# An antibody Fv against a MerR-type helix-turn-helix protein

This site asks a binder to handle charge and grease side by side. On the target, an HTH MerR-type domain-containing protein from Actinomycetes, exposed glutamates and aspartates lie next to leucines and valines. Carboxylates need polar partners when they leave water, whereas hydrocarbon surfaces need a close fit.

Target sequence: MTTYRISQLAERSGVPATTLRFYEDAGLLPADRTPSGYRVYGEDAVERLAFISSAKLLGLALEEIRELLDVREEGVCASVRARMLPLAADRIAETDGRIAELRAFSAWCRRIGSGSFAAGHRTARKPCP

Starting antibody Fv: VH: QVQLKQSDAELVKPGASVKISCKASGYTFTSSSIHWVKQKPEQGLDWIGYIIPRIGFPKYNEKFKDKVTLTADKSSSTASMHLNSLTSEDSAVYFCKRGSIRFDYWGQGTTLTVSS VL: DILMTQSHKFMSTSVGDRVSITCKASQDIGNYLAWYQQKPGRSPKVLIYSAYNRYTGVPDRFTGSGSGTDFTLTISNVQSEDLTDYFCQQYKKSPYTFGVGTKLELK

Modelled complex:
């Protein structure tokens, strides 16, 4: 089994080492020990970090994530995933709303720029909000 | 300040059901699970399970699976424990606590007495 | 289930003494162990978490040690208010089991 020290795990997972230390302190990232006493992480830590990242994206708090990581039964895992689907839908809708807002702002900015041509320069007195 | 306020002591007959509530204040209710613990007089503590309020997910100690139902109401910031088919063995003090070991907040306890 | 064993239900001591309360896990729990104090009629309070770390406001006369399966809570310079109940709990794997407790009493 491939094992990682914390810096190697950070590289493999894409999660900064400072965040990994925070996760370890919070009980989200248990480590094994070598015979010489050094902390090491297996490939299961990579999968665990992927779950943590996804759950954070859905708005779950770290304490909730820690408790869900303790889930072992496949049927319970399916139930957890089903309960997370509405959170994902809410997050998607929230993000779509922000995209729509940015698109509206961009369109407004293009109209202000377009409307300032010579024939319509009387509108140049109107401030850009 | 963080506070978990539990419902008042209950005196009930064998075979009945009871609901013990735990109202949270002073923090975002959905930011932590709520754990439940049973303590018989002069005895140790039994971990019953937890509820994750954000997703309504309960986890039970197998020992209590058929006795206990855990729920959470986000609108009232209240976790509840339902105990069914009560016997004298269910007489105990029941505690709720915030699920993070780093935030040590317990309810005051609710004494349940099941009298024959 | 991980069984938590506190081998002494009662321990006698005197004010000013040093006492050690032990807790043994039936399997390796790393450092995922907490020590609680409980006074009569009150909720438990965390003294130590992660086997070694004192919770905020806990006097430094309380020290946690051990890892894996064998854990010790040491109280140096015992005070009269320390003569109460102490529980260990593992939180490595659900169900998060407790020891049966150790009552510290005046000799």
């Amino acid at each position: 089994m491939t094992t990682y020290r914390i810096s190697q795990l950070a590289e493999r997972s894409g999660v900064p080492a400072t965040t990994l230390r925070f996760y370890e302190d919070a009980g989200l990232l248990p480590a094994d020990r070598t015979p010489s006493g050094y902390r090491v992480y297996g490939e299961d830590a990579v999968e665990r970090l992927a779950f943590i990242s996804s759950a954070k994206l859905l708005g779950l708090a770290l304490e909730e994530i820690r408790e869900l990581l303790d889930v072992r039964e496949e049927g319970v895992c399916a139930s957890v995933r089903a309960r997370m689907l509405p959170l994902a839908a809410d997050r998607i809708a929230e993000t779509d709303g922000r995209i729509a807002e940015l698109r509206a702002f961009s369109a407004w900015c293009r109209r202000i720029g377009s409307g300032s041509f010579a024939a319509g320069h009387r509108t140049a007195r109107k401030p850009c909000p | 300040q963080v506070q978990l306020k539990q419902s008042d002591a209950e005196l009930v007959k064998p075979g009945a059901s009871v609901k013990i509530s735990c109202k949270a204040s002073g923090y975002t209710f959905t930011s932590s699970s709520i754990h439940w613990v049973k303590q018989k007089p002069e005895q140790g503590l039994d971990w019953i399970g937890y509820i994750i309020p954000r997703i309504g997910f309960p986890k039970y100690n197998e020992k209590f699976k058929d006795k206990v139902t855990l729920t959470a109401d986000k609108s009232s910031s209240t976790a509840s424990m339902h105990l069914n088919s009560l016997t004298s063995e269910d007489s105990a003090v029941y505690f709720c606590k915030r699920g993070s070991i780093r935030f040590d907040y317990w309810g005051q306890g609710t004494t349940l007495t099941v009298s024959s | 289930d991980i069984l938590m064993t506190q081998s002494h239900k009662f321990m006698s001591t005197s004010v000013g003494d040093r006492v050690s309360i032990t807790c043994k896990a039936s399997q390796d729990i790393g450092n995922y162990l907490a020590w609680y104090q409980q006074k009569p009629g009150r909720s438990p309070k965390v003294l130590i978490y992660s086997a070694y770390n004192r919770y905020t406001g806990v006097p430094d006369r309380f020290t946690g040690s051990g890892s894996g399966t064998d854990f010790t809570l040491t109280i140096s310079n015992v005070q009269s208010e320390d003569l109460t109940d102490y529980f260990c709990q593992q939180y490595k794997k659900s169900p998060y089991t407790f020891g049966v407790g150790t009552k510290l009493e005046l000799k």

All complexes here were modelled, and the binding outcomes are predictions from those models, not measurements. Residues are numbered sequentially along each chain.

At the start, heavy-chain Ser33, His35 and Tyr50 hydrogen-bonded to target Glu67. The heavy chain's CDR-H2 loop covered the hydrophobic surface around target Leu60, Leu68, Val71 and Leu87, while light-chain Ser94 and Tyr96 hydrogen-bonded to target Asp70.

## The acidic face and its rim

In round 1, when heavy-chain Tyr50Lys/Ile52Asn/Arg54Ser and light-chain Asn31Trp were introduced, predicted binding was greatly weakened. The variant could not be placed reliably on the target. It had replaced the heavy-chain side chains that met target Glu67, Leu68 and Glu64, so several losses may have compounded.

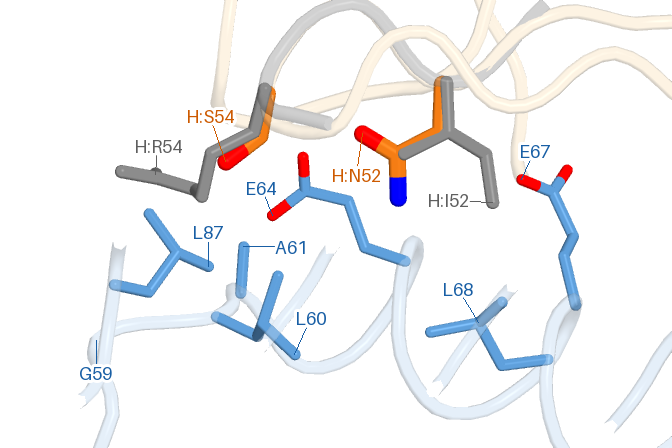
Heavy-chain Ile52Asn/Arg54Ser, laid onto the earlier pose near target Glu64, Glu67 and Leu68, with old side chains gray, new ones orange and target residues blue. Here and below, any dashes link polar atoms that lie close in one sampled model; a bond that most other predictions lack is treated as absent in the text.

With heavy-chain Gly99Leu/Arg102Ile, in round 2, the binder was expected to bind less tightly. Gly99 had grazed target Glu63, Arg66 and Glu67, and Arg102 had hydrogen-bonded to the backbone of target Asp25. Hydrocarbon may suit these charged surroundings poorly, though no dependable model emerged to show it.

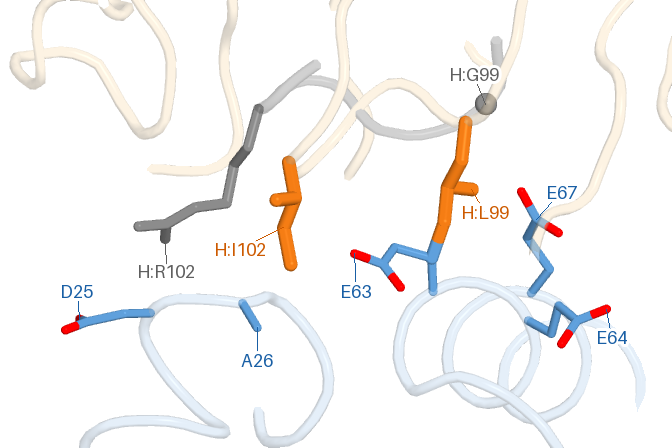
Heavy-chain Gly99Leu/Arg102Ile near target Asp25, Glu63 and Glu67.

Predicted binding by the light-chain Tyr32Leu variant of round 3 resembled that of the starting design, which stayed in place. Leucine kept the tyrosine's contact with target Gly27 but lost Pro30, and heavy-chain Tyr50 and Ile52 shifted their contacts. The aromatic ring appeared dispensable.

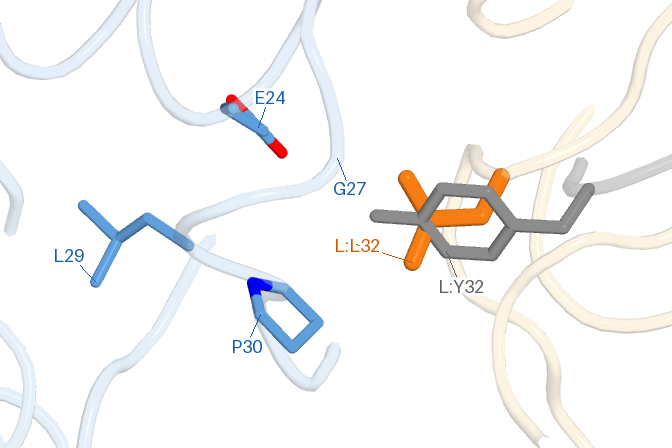
Light-chain Tyr32Leu beside target Gly27 and Pro30.

With heavy-chain Thr30Ser/Ser100Ala/Arg102Lys and light-chain Asn31Glu, in round 4, computed binding held steady, and none was kept. Heavy-chain Ala100 rested against target Glu63 as serine had, while the substitutions at heavy-chain 30 and light-chain 31 remained peripheral. Heavy-chain Lys102 lost the hydrogen bond to target Asp25, suggesting that this bond mattered little.

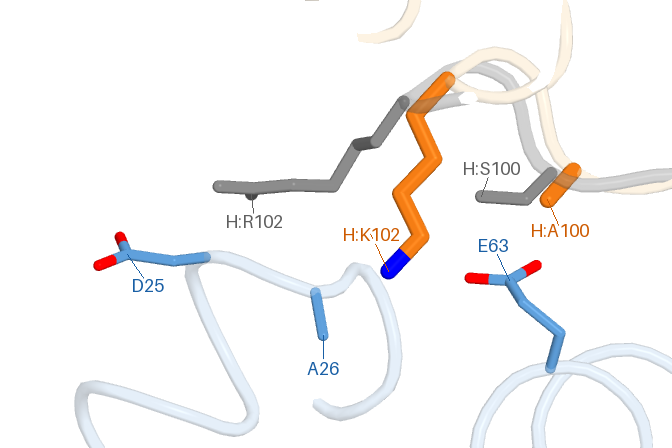
Heavy-chain Ser100Ala/Arg102Lys near target Asp25 and Glu63.

When round 5 introduced heavy-chain Thr30His/Ser33Lys/Tyr50Asn/Ser100Arg, predicted binding fell sharply, and the model settled on no trustworthy arrangement. Positive charges might seem natural beside target Glu63 and Glu67, but two of that latter glutamate's hydrogen-bond partners had been replaced at once.

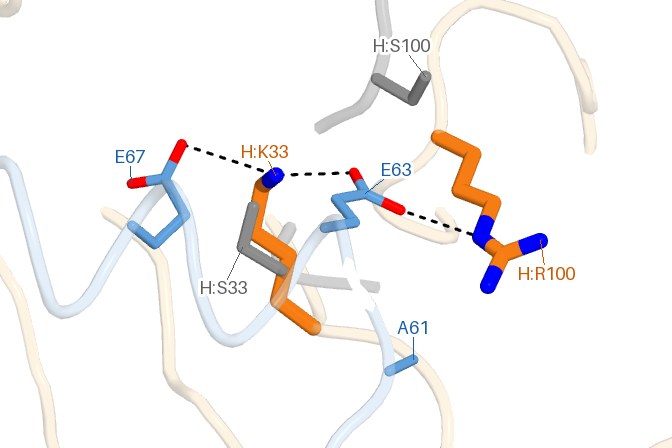
Heavy-chain Ser33Lys/Ser100Arg near target Glu63 and Glu67.

## CDR-H2 and the hydrophobic patch

With heavy-chain Arg54Leu, in round 6, the binder was expected to bind more tightly, and this became the best design so far. Arginine had formed a salt bridge with target Glu64 while lying against Leu60 and Leu87. Leucine gave up the bridge, kept both hydrophobic contacts and added target Gly59. New hydrogen bonds also linked the heavy-chain Ser33 backbone to target Glu64, and light-chain Tyr32 to the target Gly27 backbone. Burying an uncharged side chain among the leucines was probably worth more than the ion pair.

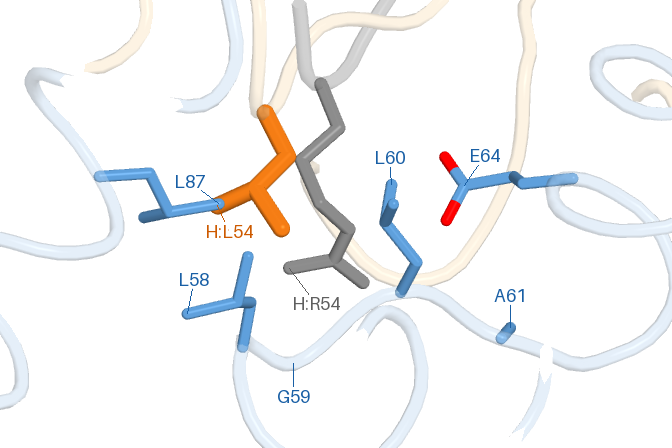
Heavy-chain Arg54Leu among target Gly59, Leu60, Glu64 and Leu87.

In round 7, predicted binding by the heavy-chain Ser31Arg/Ser32Ala/Ile55Leu/Gly56Asn variant surpassed that of the best design so far, and all four mutations were carried forward. Where Ser31 had only skimmed the target, arginine hydrogen-bonded to the backbone of target Gly59 and Leu60 and lay against Ala61. Leu55 added target Leu60 to isoleucine's contacts with Leu68, Arg83 and Met84. Asn56 preserved a backbone hydrogen bond to target Arg83, Ala32 stayed marginal, and the heavy-chain Ser33 bond to Glu64 disappeared. The new bonds and wider hydrophobic coverage were both plausible contributors.

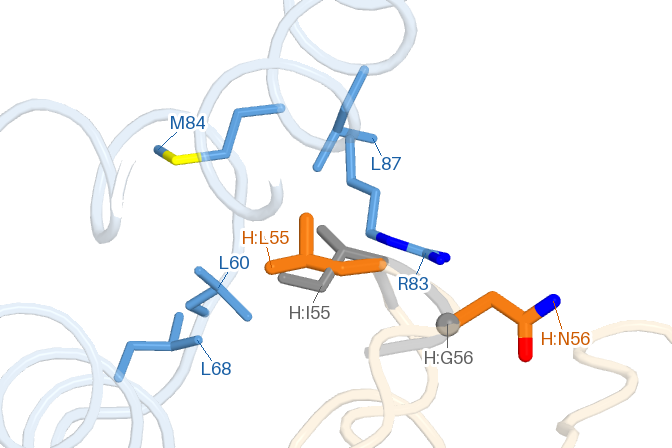
Heavy-chain Ile55Leu/Gly56Asn near target Leu60, Leu68, Arg83 and Met84.

With heavy-chain Leu54Phe and light-chain Tyr32Asn, in round 8, modelled binding weakened. Phenylalanine kept leucine's contacts and reached target Leu58, but neighboring heavy-chain Leu55 lost Met84, perhaps displaced by the ring. Light-chain Asn32 also lost the tyrosine's faint contact with the target, so either mutation could have been responsible.

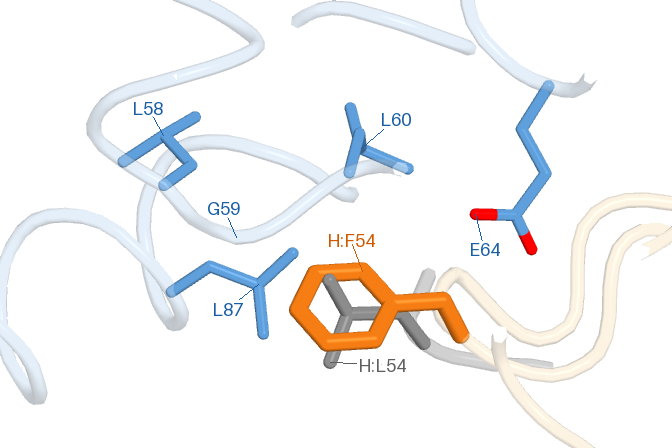
Heavy-chain Leu54Phe near target Leu58, Leu60 and Leu87.

When heavy-chain Tyr50Gln was introduced alone in round 9, predicted binding was weakened. Glutamine still lay against target Glu67 but no longer hydrogen-bonded to its backbone. Tyrosine's rigid ring probably holds a donor where this shorter, flexible side chain did not.

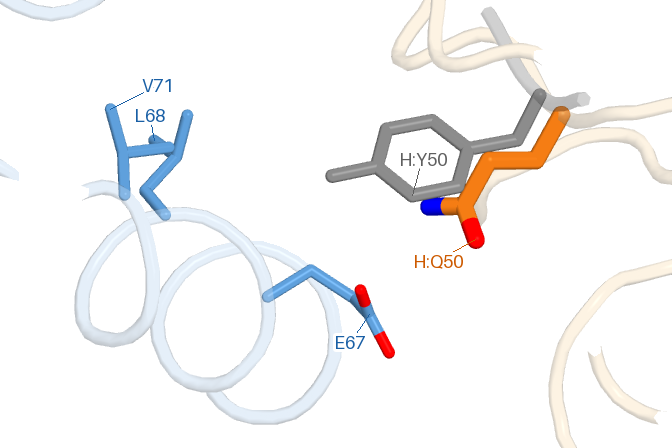
Heavy-chain Tyr50Gln beside target Glu67, Leu68 and Val71.

## The light-chain loops and heavy-chain contacts

With heavy-chain Pro53Tyr and light-chain Ser94Asp, in round 10, the binder was expected to bind much less tightly. In the best design so far, light-chain Ser94 had hydrogen-bonded to target Glu74, and aspartate put a like charge there instead. Heavy-chain Tyr53 made no more contact than proline, and heavy-chain Arg31 lost target Ala61. Repulsion and an altered CDR-H2 shape may both have contributed.

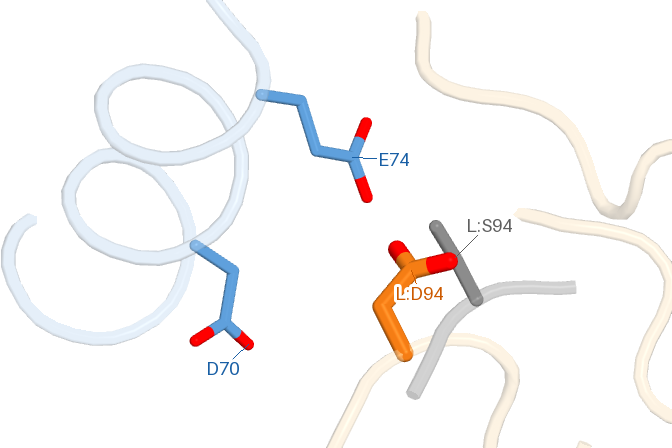
Light-chain Ser94Asp near target Asp70 and Glu74.

Round 11 combined heavy-chain Tyr50Asn/Leu54Met with light-chain Tyr32Phe/Ser94Arg, and predicted binding trailed far behind the best design so far. Light-chain Arg94 formed a salt bridge with target Glu74, light-chain Phe32 met Gly27, and heavy-chain Met54 kept leucine's contacts. However, heavy-chain Asn50 hydrogen-bonded to target Glu67 without the tyrosine's packing or backbone bond, while heavy-chain Arg31 and Phe57 lost target Ala61 and Val80, respectively. The salt bridge evidently could not compensate.

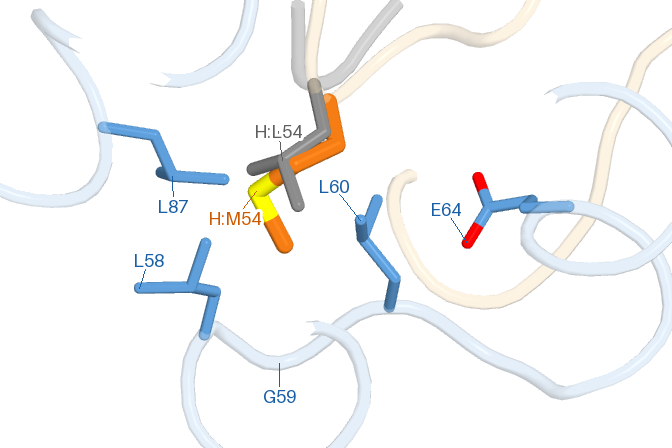
Heavy-chain Leu54Met near target Gly59, Leu60 and Leu87.

With heavy-chain Arg31Ser/Asn56Leu/Phe57His and light-chain Ser94Lys, in round 12, computed binding weakened greatly, and the complex could not be modelled with confidence. Heavy-chain Phe57 had covered target Leu68, Val71, Val80 and Arg83, a largely nonpolar surface that histidine would probably suit less well. The heavy-chain Arg31 side chain was gone too, so no single cause could be assigned.

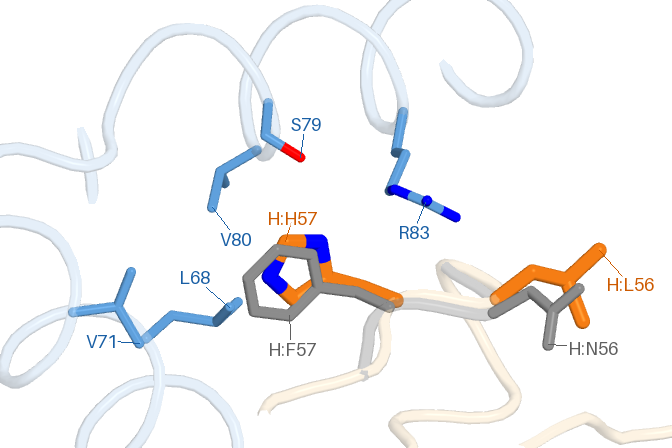
Heavy-chain Asn56Leu/Phe57His, laid onto the earlier pose near target Val71, Val80 and Arg83.

When heavy-chain Arg31Ser/Ser33Asn was introduced in round 13, predicted binding again dropped steeply, with no reliable placement. Serine at position 31 had been compatible with earlier designs, which casts some suspicion on the larger asparagine beside target Glu67. Losing arginine's bonds to the target Gly59 and Leu60 backbone could have added to the cost.

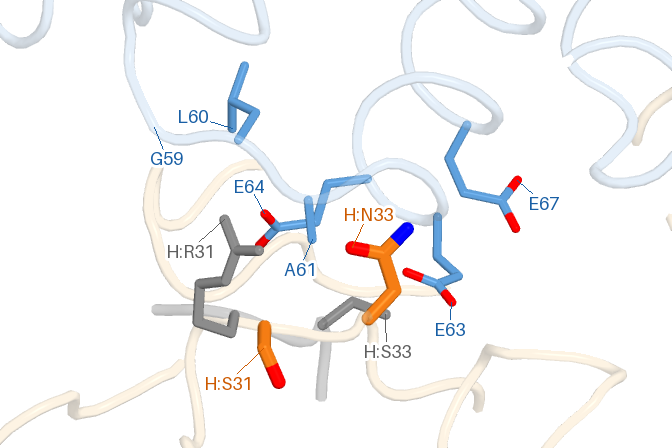
Heavy-chain Arg31Ser/Ser33Asn near target Gly59, Leu60 and Glu67.

With light-chain Tyr32Leu/Ser50Leu, in round 14, the binder was expected to bind more tightly, and both mutations were kept. Leu32 only brushed target Gly27, much as tyrosine had by then. Leu50 came lightly against target Asp25 and Ala26, where serine had made no lasting contact, and light-chain Tyr91 gained packing against target Arg66. These small changes did not clearly explain the gain. Tyr32Leu had been neutral in round 3, but in a different background, so Ser50Leu could not take sole credit.

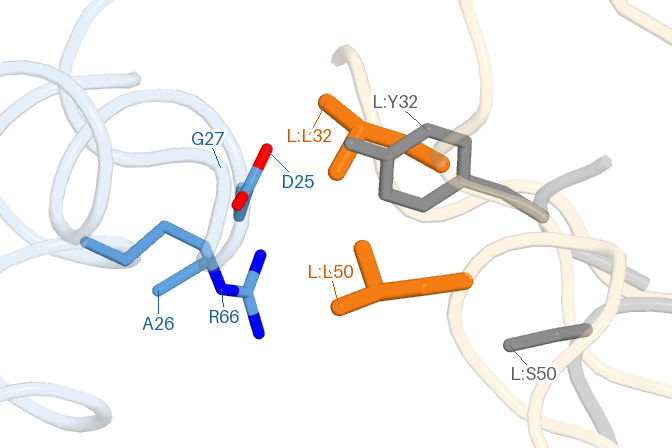
Light-chain Tyr32Leu/Ser50Leu near target Asp25, Ala26, Gly27 and Arg66.

In round 15, predicted binding by the variant with heavy-chain Ala32Gly/Tyr50Gly/Pro53Leu and light-chain Tyr91Arg fell far short of the best design so far. Light-chain Arg91 traded packing against target Arg66 for a salt bridge with Glu67, and new polar contacts arose from heavy-chain Gly32, Lys59 and Ser100. Yet heavy-chain Gly50 and Leu53 had no stable hold on the target, and heavy-chain Arg31 lost its contacts with target Gly59, Leu60 and Ala61. Those losses apparently outweighed the additions.

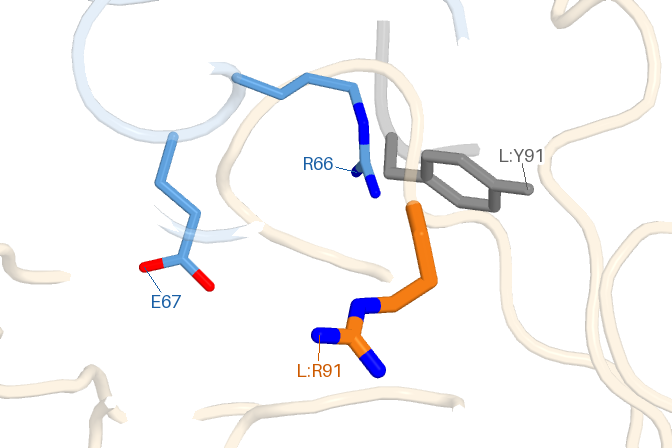
Light-chain Tyr91Arg beside target Arg66 and Glu67.

With heavy-chain Ser33Lys alone, in round 16, predicted binding weakened severely, and no credible complex was obtained. Serine had hydrogen-bonded to target Glu67, and lysine was probably too long for that space despite its complementary charge. This mutation might by itself account for round 5.

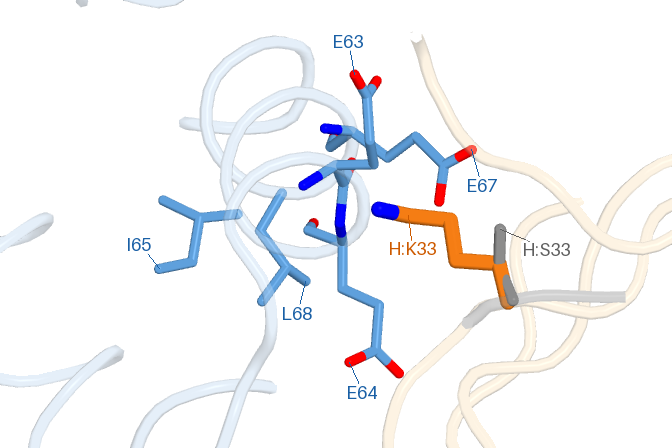
Heavy-chain Ser33Lys, laid onto the earlier pose near target Glu64, Glu67 and Leu68.

## What the site asks of a binder

The best design overall came from round 14, carrying heavy-chain Ser31Arg/Ser32Ala/Arg54Leu/Ile55Leu/Gly56Asn and light-chain Tyr32Leu/Ser50Leu. It was predicted to bind far better than the start, with moderate confidence in its modelled interface.

Final antibody Fv: VH: QVQLKQSDAELVKPGASVKISCKASGYTFTRASIHWVKQKPEQGLDWIGYIIPLLNFPKYNEKFKDKVTLTADKSSSTASMHLNSLTSEDSAVYFCKRGSIRFDYWGQGTTLTVSS VL: DILMTQSHKFMSTSVGDRVSITCKASQDIGNLLAWYQQKPGRSPKVLIYLAYNRYTGVPDRFTGSGSGTDFTLTISNVQSEDLTDYFCQQYKKSPYTFGVGTKLELK

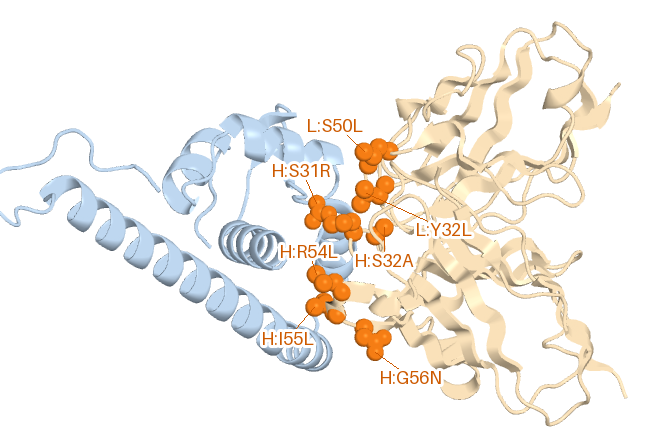
The final complex, with the target pale blue, the binder pale orange and side chains that differ from the start as orange spheres.

The predictions favor neutral hydrogen-bond partners around target Glu67: a small serine at heavy-chain 33 and tyrosine at heavy-chain 50, alongside His35, which was never varied. On the hydrophobic patch they favor leucine at heavy-chain 54, against target Leu60 and Leu87. Heavy-chain Leu55 and Phe57 extended that cover toward target Leu68, Val71 and Val80, and heavy-chain Arg31 reached the target backbone at Gly59 and Leu60, although none of these three was tested alone.

The light chain met target Arg66 through Tyr91 and target Asp70 through Ser94 and Tyr96, with leucines at light-chain 32 and 50 favored as a pair on the rim.

The predictions argue against lengthening heavy-chain Ser33 or replacing heavy-chain Tyr50 and, less directly, against changing heavy-chain Pro53 or putting a charge at light-chain 94. Acidic as this site is, a new salt bridge never rescued a variant, and the one single mutation that improved predicted binding gave one up for hydrophobic fit.